The target is a phosphohydrolase from Candidatus Roizmanbacteria.

Target sequence: MTFTPLIHKSITLATRVHQNQTRKGKDVPYITHPLAVGLILARVTNDENIICAGILHDTIEDCEPYGSVIKEFLEKEFNGEIAQMVNAVTEQDKTLPWMERKMAALSHIKDMDHDSLLVKSADVLHNLVELNEDIKTHGDEVFSKFNASKADTIKRYSKLIPEIKKAWDKNPLISDLEIALEQLLA

Starting binder sequence: MSEEVKEIVELVYDFIEKDITMTKEEKEKLKKELQEKVEEYEKTGDEKELKEKLFDQLYQVLIVGP

Backbone model:
């Protein structure tokens, strides 16, 4: 993978968009998550558009209610492919009840193009690896800061990861996802 | 002005306000520049020009820096 000016630009934008945010329940800058997603993607693709979309993947969501402005900005300052992948991995309606949002997310997986699904897979992988390390360090008390219990979290990933595999069985991140899920279940 | 353009104004303002790297003086300058773009639109009615200038300022705030 070659580090490109477009990848640098995506890091600059994501850093500024997320500069006031931390990871949920932790005193860790939010930007570490987009950068980790970019790193995961760089291991499995040479496509700079996919890597940029991974780095930018939360920028529409984290600018709500102005997500459409950010989407247009991404189209203008990057390209339509990047903007489309970021939009594809953005949760559509956060006002829906939790169950409806999770069912919509599962239904959306089967219709995703492979590039967007790769971005989603890297996002899931980093979240799950981070969660496993947090449990290892602090025990199950990490869940006291979330809206979902450990049991509900396990249920969500146990449905999500097989759905990702079903949608694209040759997805290069599937083995990593399955290993991370086995760790959560242990 | 259209709802679309109002949203761009609000987003530029919000990013100026919440920026942790800019000085108070830099923020005030950028907010004044934002206000001037809206005031110019009020004189001309040229919403396309306003939208272009707003995206240029968003690029400045999010990519270039003050």

All structures and effects on binding described here are computed, and none has been tested experimentally.

Carrying Ile20Met and Leu62Tyr, the binder is predicted to bind far more weakly than the starting design, which remains our reference. Loop residue 20 keeps its backbone hydrogen bond to target Gln19. On helix 3, however, Leu62 rests against target Leu13, whereas the tyrosine lies against Arg16 instead. Giving up that hydrophobic pairing may be costly, though the two substitutions cannot be separated here.

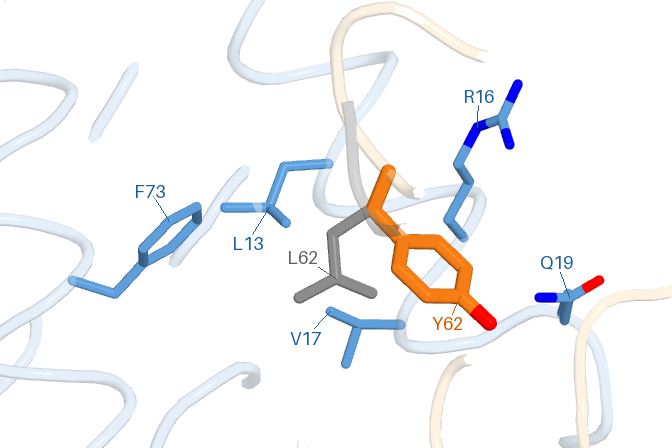
Leu62Tyr near target Leu13, Arg16 and Phe73, with the old side chain gray, the new one orange and target residues blue. These views use one predicted model apiece and draw its polar contacts as dashes; only those that persist from model to model count as bonds in the text.

The Ile20Gln and Leu58Met variant shows essentially unchanged predicted binding, so the reference stands. The glutamine keeps the backbone bond to target Gln19 and adds a hydrogen bond to Asn20, with no evident net benefit. Methionine, flexible and still hydrophobic, takes over the leucine's contact with target Phe73.

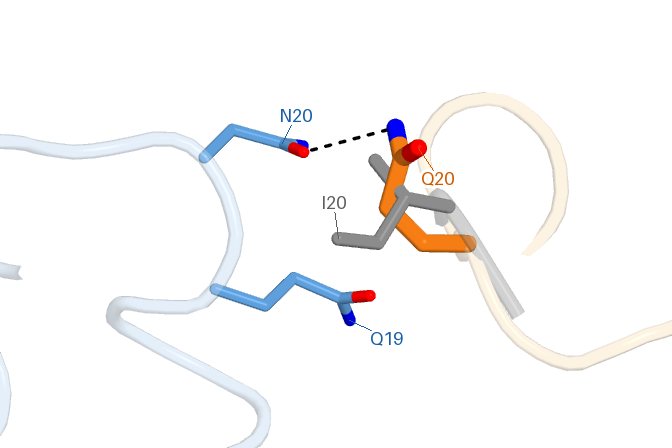
Ile20Gln with target Gln19 and Asn20.

In this binder, Ile63Phe with Gly65Tyr reduces modeled binding, and neither is kept. Ile63, on helix 3, meets target Lys9 and Leu13; the phenylalanine also reaches Thr12, Phe73, Glu77 and Phe78. Residue 65 only grazes target Arg16 either way. Broader contact need not mean a better fit, and the contacts alone do not explain the loss.

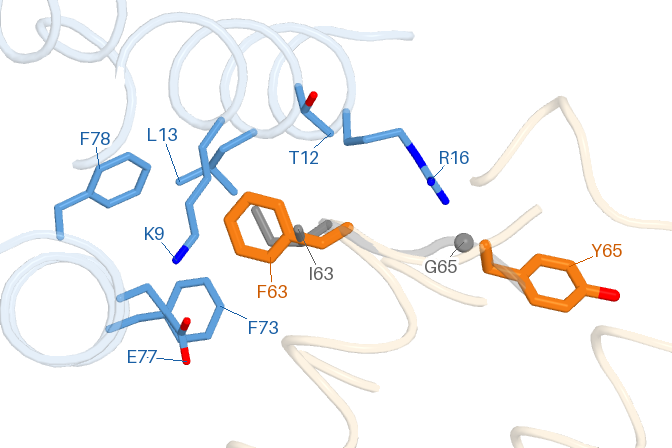
Ile63Phe and Gly65Tyr with target Lys9, Leu13, Arg16 and Phe73.

Glu7Asp together with Lys18Asn is expected to improve binding, and this variant becomes the reference. Both sit on helix 1, where residue 7 still leans on target Tyr66 and residue 18 still makes a backbone hydrogen bond to target Asn20. Shorter side chains may have less freedom to lose on binding, but the unchanged contacts offer no explanation.

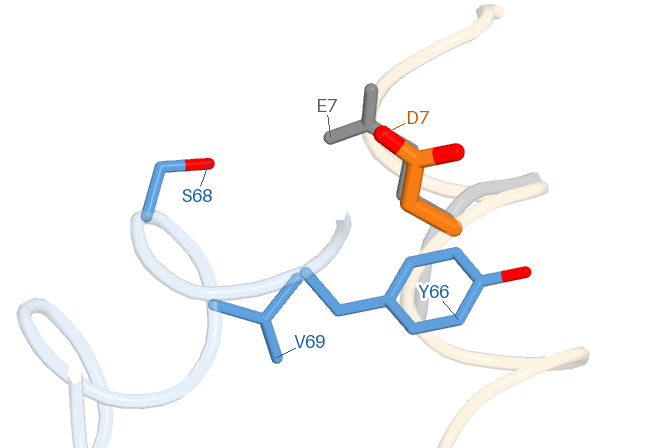
Glu7Asp with target Tyr66, Ser68 and Val69.

If you make Leu11Phe and Met22Phe, predicted binding goes up, and both are carried into a new reference. Leu11, on helix 1, sits against target Tyr66, Val69 and Ile70; the phenylalanine keeps these and reaches Cys63, plausibly filling this hydrophobic patch better. Loop residue 22 goes from no consistent contact to brushing target Arg16. Nearby, binder Phe15 shifts from target Val17 and Cys63 to Arg16, binder Asp19 forms a salt bridge with that arginine, and binder Asp14 gains a hydrogen bond to target Tyr66.

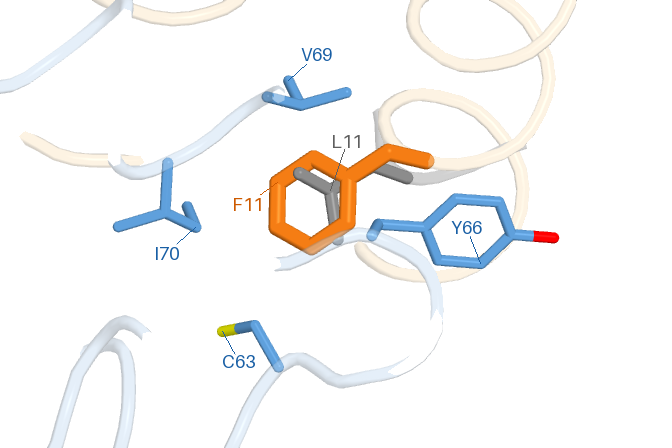
Leu11Phe with target Cys63, Tyr66, Val69 and Ile70.

With Phe11Trp and Ile63Glu, predicted binding is severely impaired relative to the reference, which we keep. The binder cannot be placed reliably, so there are no new contacts to read. One substitution adds bulk at the target's Cys63 patch and the other puts a charge where isoleucine meets target Leu13 and Phe73; either could be responsible.

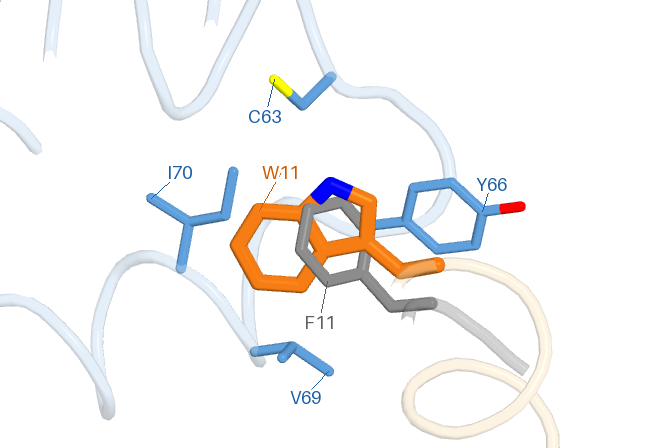
Phe11Trp with target Cys63, Tyr66, Val69 and Ile70.

The Asp19Tyr and Phe55Met variant shows reduced binding in the model and is set aside. In the loop, tyrosine lies against target Arg16 and Gln19 and hydrogen-bonds to the arginine, but cannot replace the aspartate's salt bridge. On helix 3, methionine meets target Glu72, Phe73 and Lys76 as the phenylalanine does, without its flat aromatic face. Binder Thr21 and Val61 also lose their hydrogen bonds to Arg16, so a disturbed network around that arginine is one plausible cause.

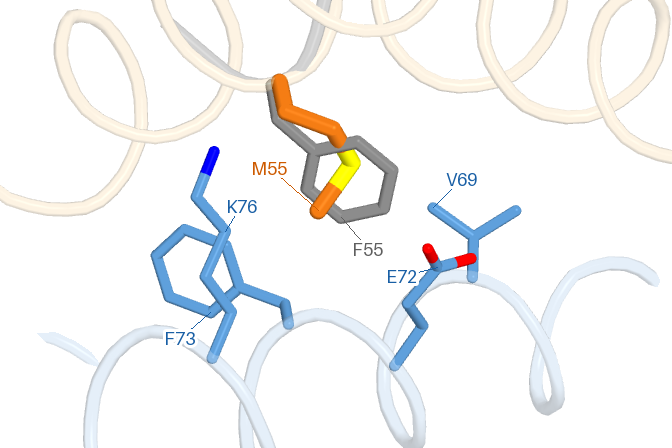
Phe55Met with target Glu72, Phe73 and Lys76.

Thr21Trp with Ile63Trp sharply reduces computed binding, leaving the reference in place. Loop residue 21 trades its hydrogen bond to target Arg16 for one to Gln19, while binder Ile20 loses its backbone bond to Gln19. Trp63 keeps the isoleucine's partners and extends to target Thr12 and Phe78. As with phenylalanine, a ring here accompanies a poorer prediction, perhaps through crowding.

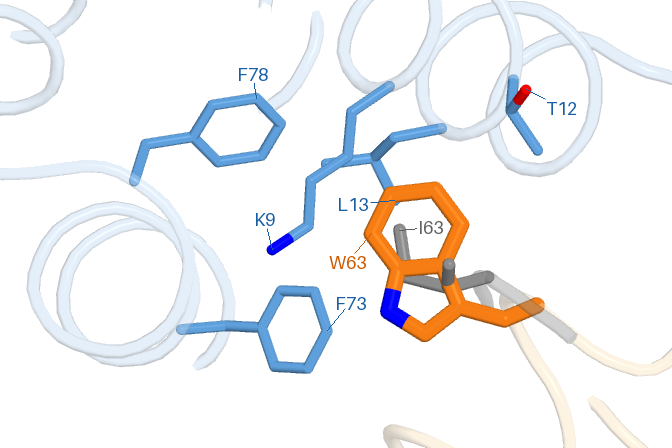
Ile63Trp with target Lys9, Thr12, Leu13, Phe73 and Phe78.

Phe11Trp paired with Asp14Gln is expected to weaken binding greatly, and we drop both. The tryptophan holds on to target Cys63 and Ile70 but loses Tyr66 and Val69. One turn along helix 1, the glutamine gives up the aspartate's hydrogen bond to target Tyr66, and binder Glu10 loses its own. Much of the grip on that tyrosine is gone.

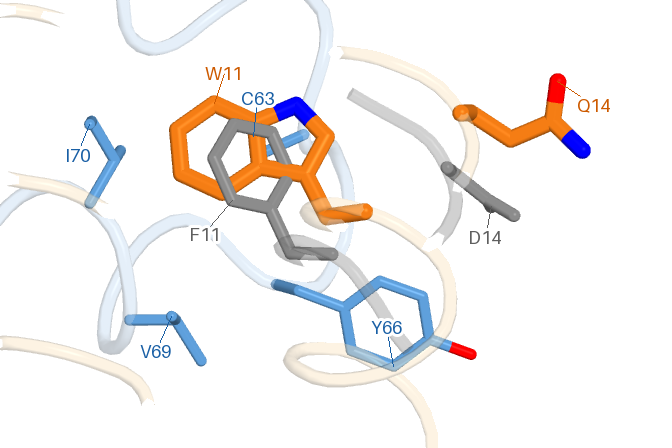
Phe11Trp and Asp14Gln with target Cys63, Tyr66, Val69 and Ile70.

Make Leu62Tyr and Ile63Glu together, and predicted binding falls steeply; the reference stays. Tyr62 this time retains target Leu13 and Phe73 and adds Arg16 and Val17, so losing Leu13 cannot be a general explanation for tyrosine's poor showing. Glu63 abandons target Lys9, Leu13 and Phe73 and only skims Thr12, as one might expect of a charge beside a greasy surface. A new salt bridge from binder Asp56 to target Lys76 does not compensate.

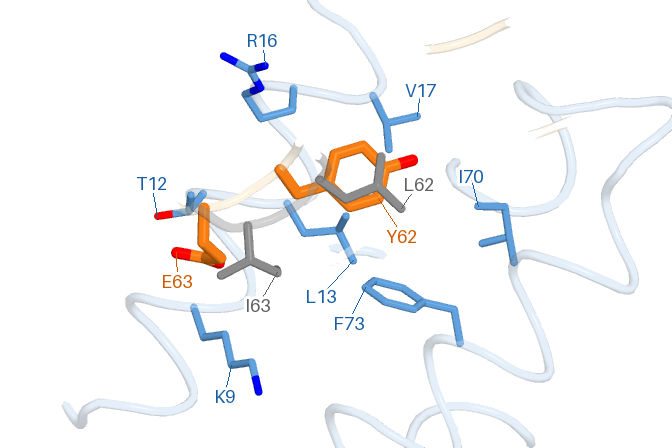
Leu62Tyr and Ile63Glu with target Lys9, Leu13, Arg16 and Phe73.

Carrying Asp7Leu and Phe11Leu, the binder is predicted to be weaker than the reference and is not taken forward. Leu7 touches target Tyr66 as the aspartate does, but Leu11 no longer reaches target Cys63, and binder Glu10 loses its hydrogen bond to Tyr66. This fits the idea that phenylalanine contributes to the earlier gain, without isolating it.

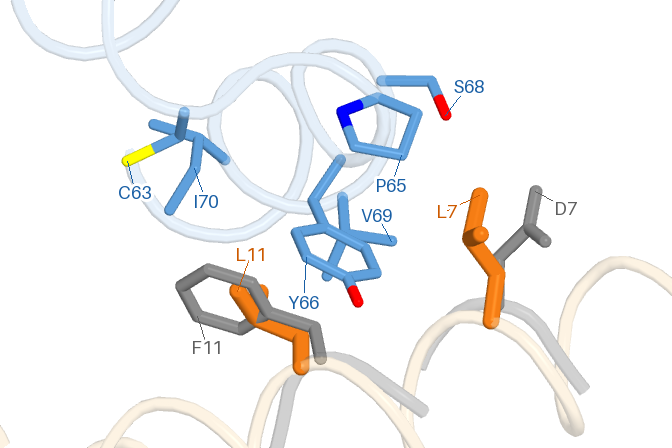
Asp7Leu and Phe11Leu with target Cys63, Tyr66, Val69 and Ile70.

The Glu10Gly and Asn18Tyr variant shows about the same predicted binding, and the reference holds. Glycine removes the side chain lying against target Tyr66, though its backbone makes a hydrogen bond there. Tyr18 spreads over target Val17, Gln19 and Asn20, adding hydrogen bonds to the backbone of Val17 and Asn20. A loss and a gain may cancel, or both may be minor.

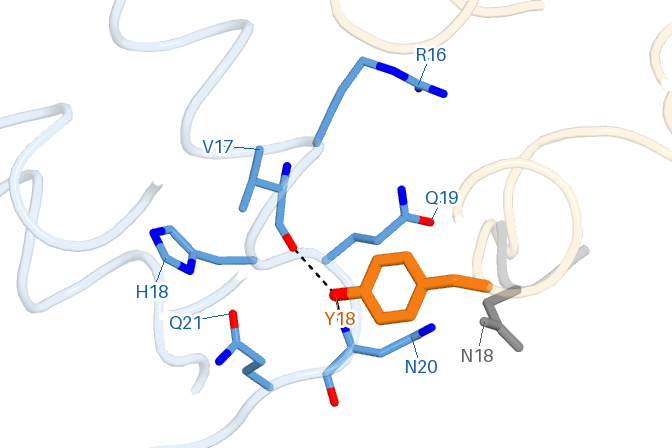
Asn18Tyr with target Val17, Gln19 and Asn20.

In this binder, Glu4Met with Phe11Trp greatly reduces modeled binding, so neither is retained. Met4, on helix 1, removes a like-charge pairing with target Glu72 and settles against Ser68, Val69 and Glu72, which looks favorable. Trp11 keeps all the phenylalanine's partners, although binder Glu10 again loses its bond to target Tyr66. The contacts hardly account for so large a drop, but tryptophan has now fared badly alongside three different substitutions, suggesting that it is too big for this patch.

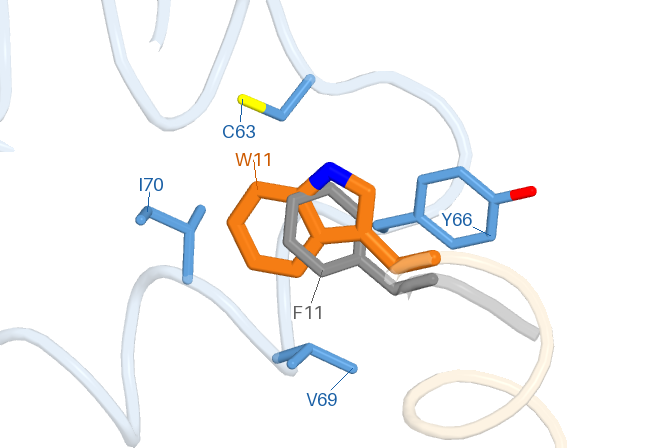
Phe11Trp with target Cys63, Tyr66, Val69 and Ile70.

Glu4Gln with Ile20Ala is expected to leave binding about as it is, and the reference is unchanged. Gln4 turns the likely repulsion from target Glu72 into a hydrogen bond. Ala20 gives up side-chain contact with target Gln19 but keeps the backbone bond, which suggests that the main chain matters more here.

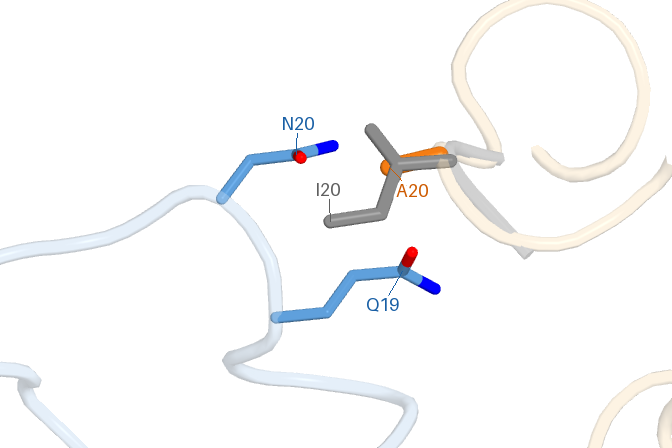
Ile20Ala with target Gln19 and Asn20.

If you make Asp7Leu and Pro66Tyr, predicted binding stays roughly put, as does the reference. Leu7 adds target Val69 to its contact with target Tyr66, while the binder's terminal residue goes from skirting target Arg16 to no lasting contact. Since leucine seems tolerated at position 7, the earlier loss with Asp7Leu and Phe11Leu more likely comes from position 11.

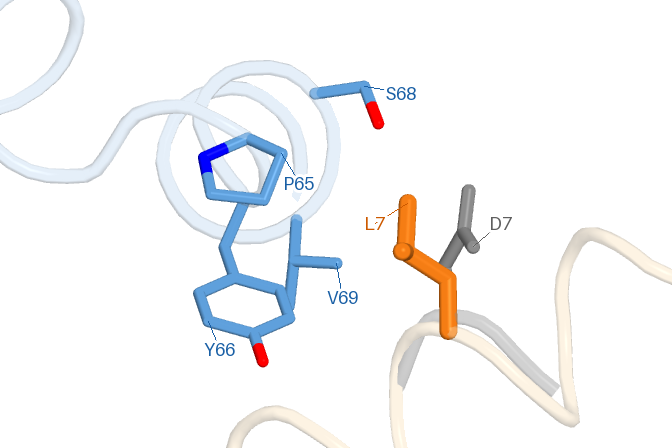
Asp7Leu with target Tyr66, Ser68 and Val69.

The best design overall carries Glu7Asp, Leu11Phe, Lys18Asn and Met22Phe. It is predicted to bind better than the starting design, with a confidently modeled interface.

Final binder sequence: MSEEVKDIVEFVYDFIENDITFTKEEKEKLKKELQEKVEEYEKTGDEKELKEKLFDQLYQVLIVGP

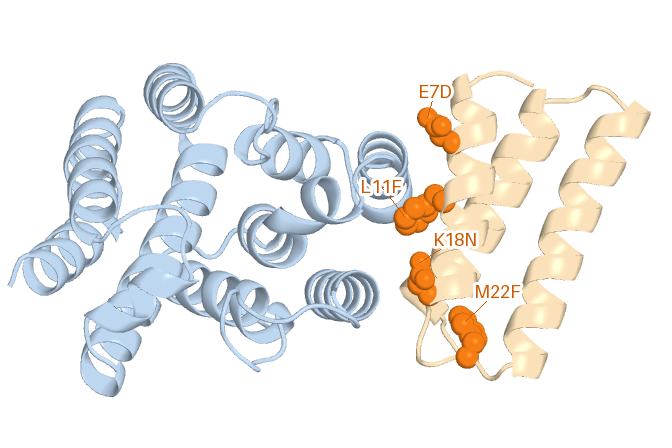
The final complex, with the target pale blue, the binder pale orange and side chains that differ from the start as orange spheres.

The predictions favor a binder that covers two hydrophobic patches with well-sized side chains. On helix 1, position 11 does best as phenylalanine against target Cys63, Tyr66, Val69 and Ile70; leucine seems too small and tryptophan too large. Binder Glu10 and Asp14 flank it with hydrogen bonds to target Tyr66. On helix 3, binder Phe55, Leu58, Leu62 and Ile63 cover target Phe73 and Leu13. Keep 62 and 63 aliphatic, since every variant with a ring at either, or glutamate at 63, is predicted to be weaker, albeit always alongside another substitution.

In the loop, the models favor aspartate at 19 and threonine at 21 as polar partners for target Arg16, and an intact backbone bond from residue 20 to target Gln19. Positions 4, 7, 18 and 20 appear more forgiving. Above all, the predictions argue against adding bulk merely to touch more of the target.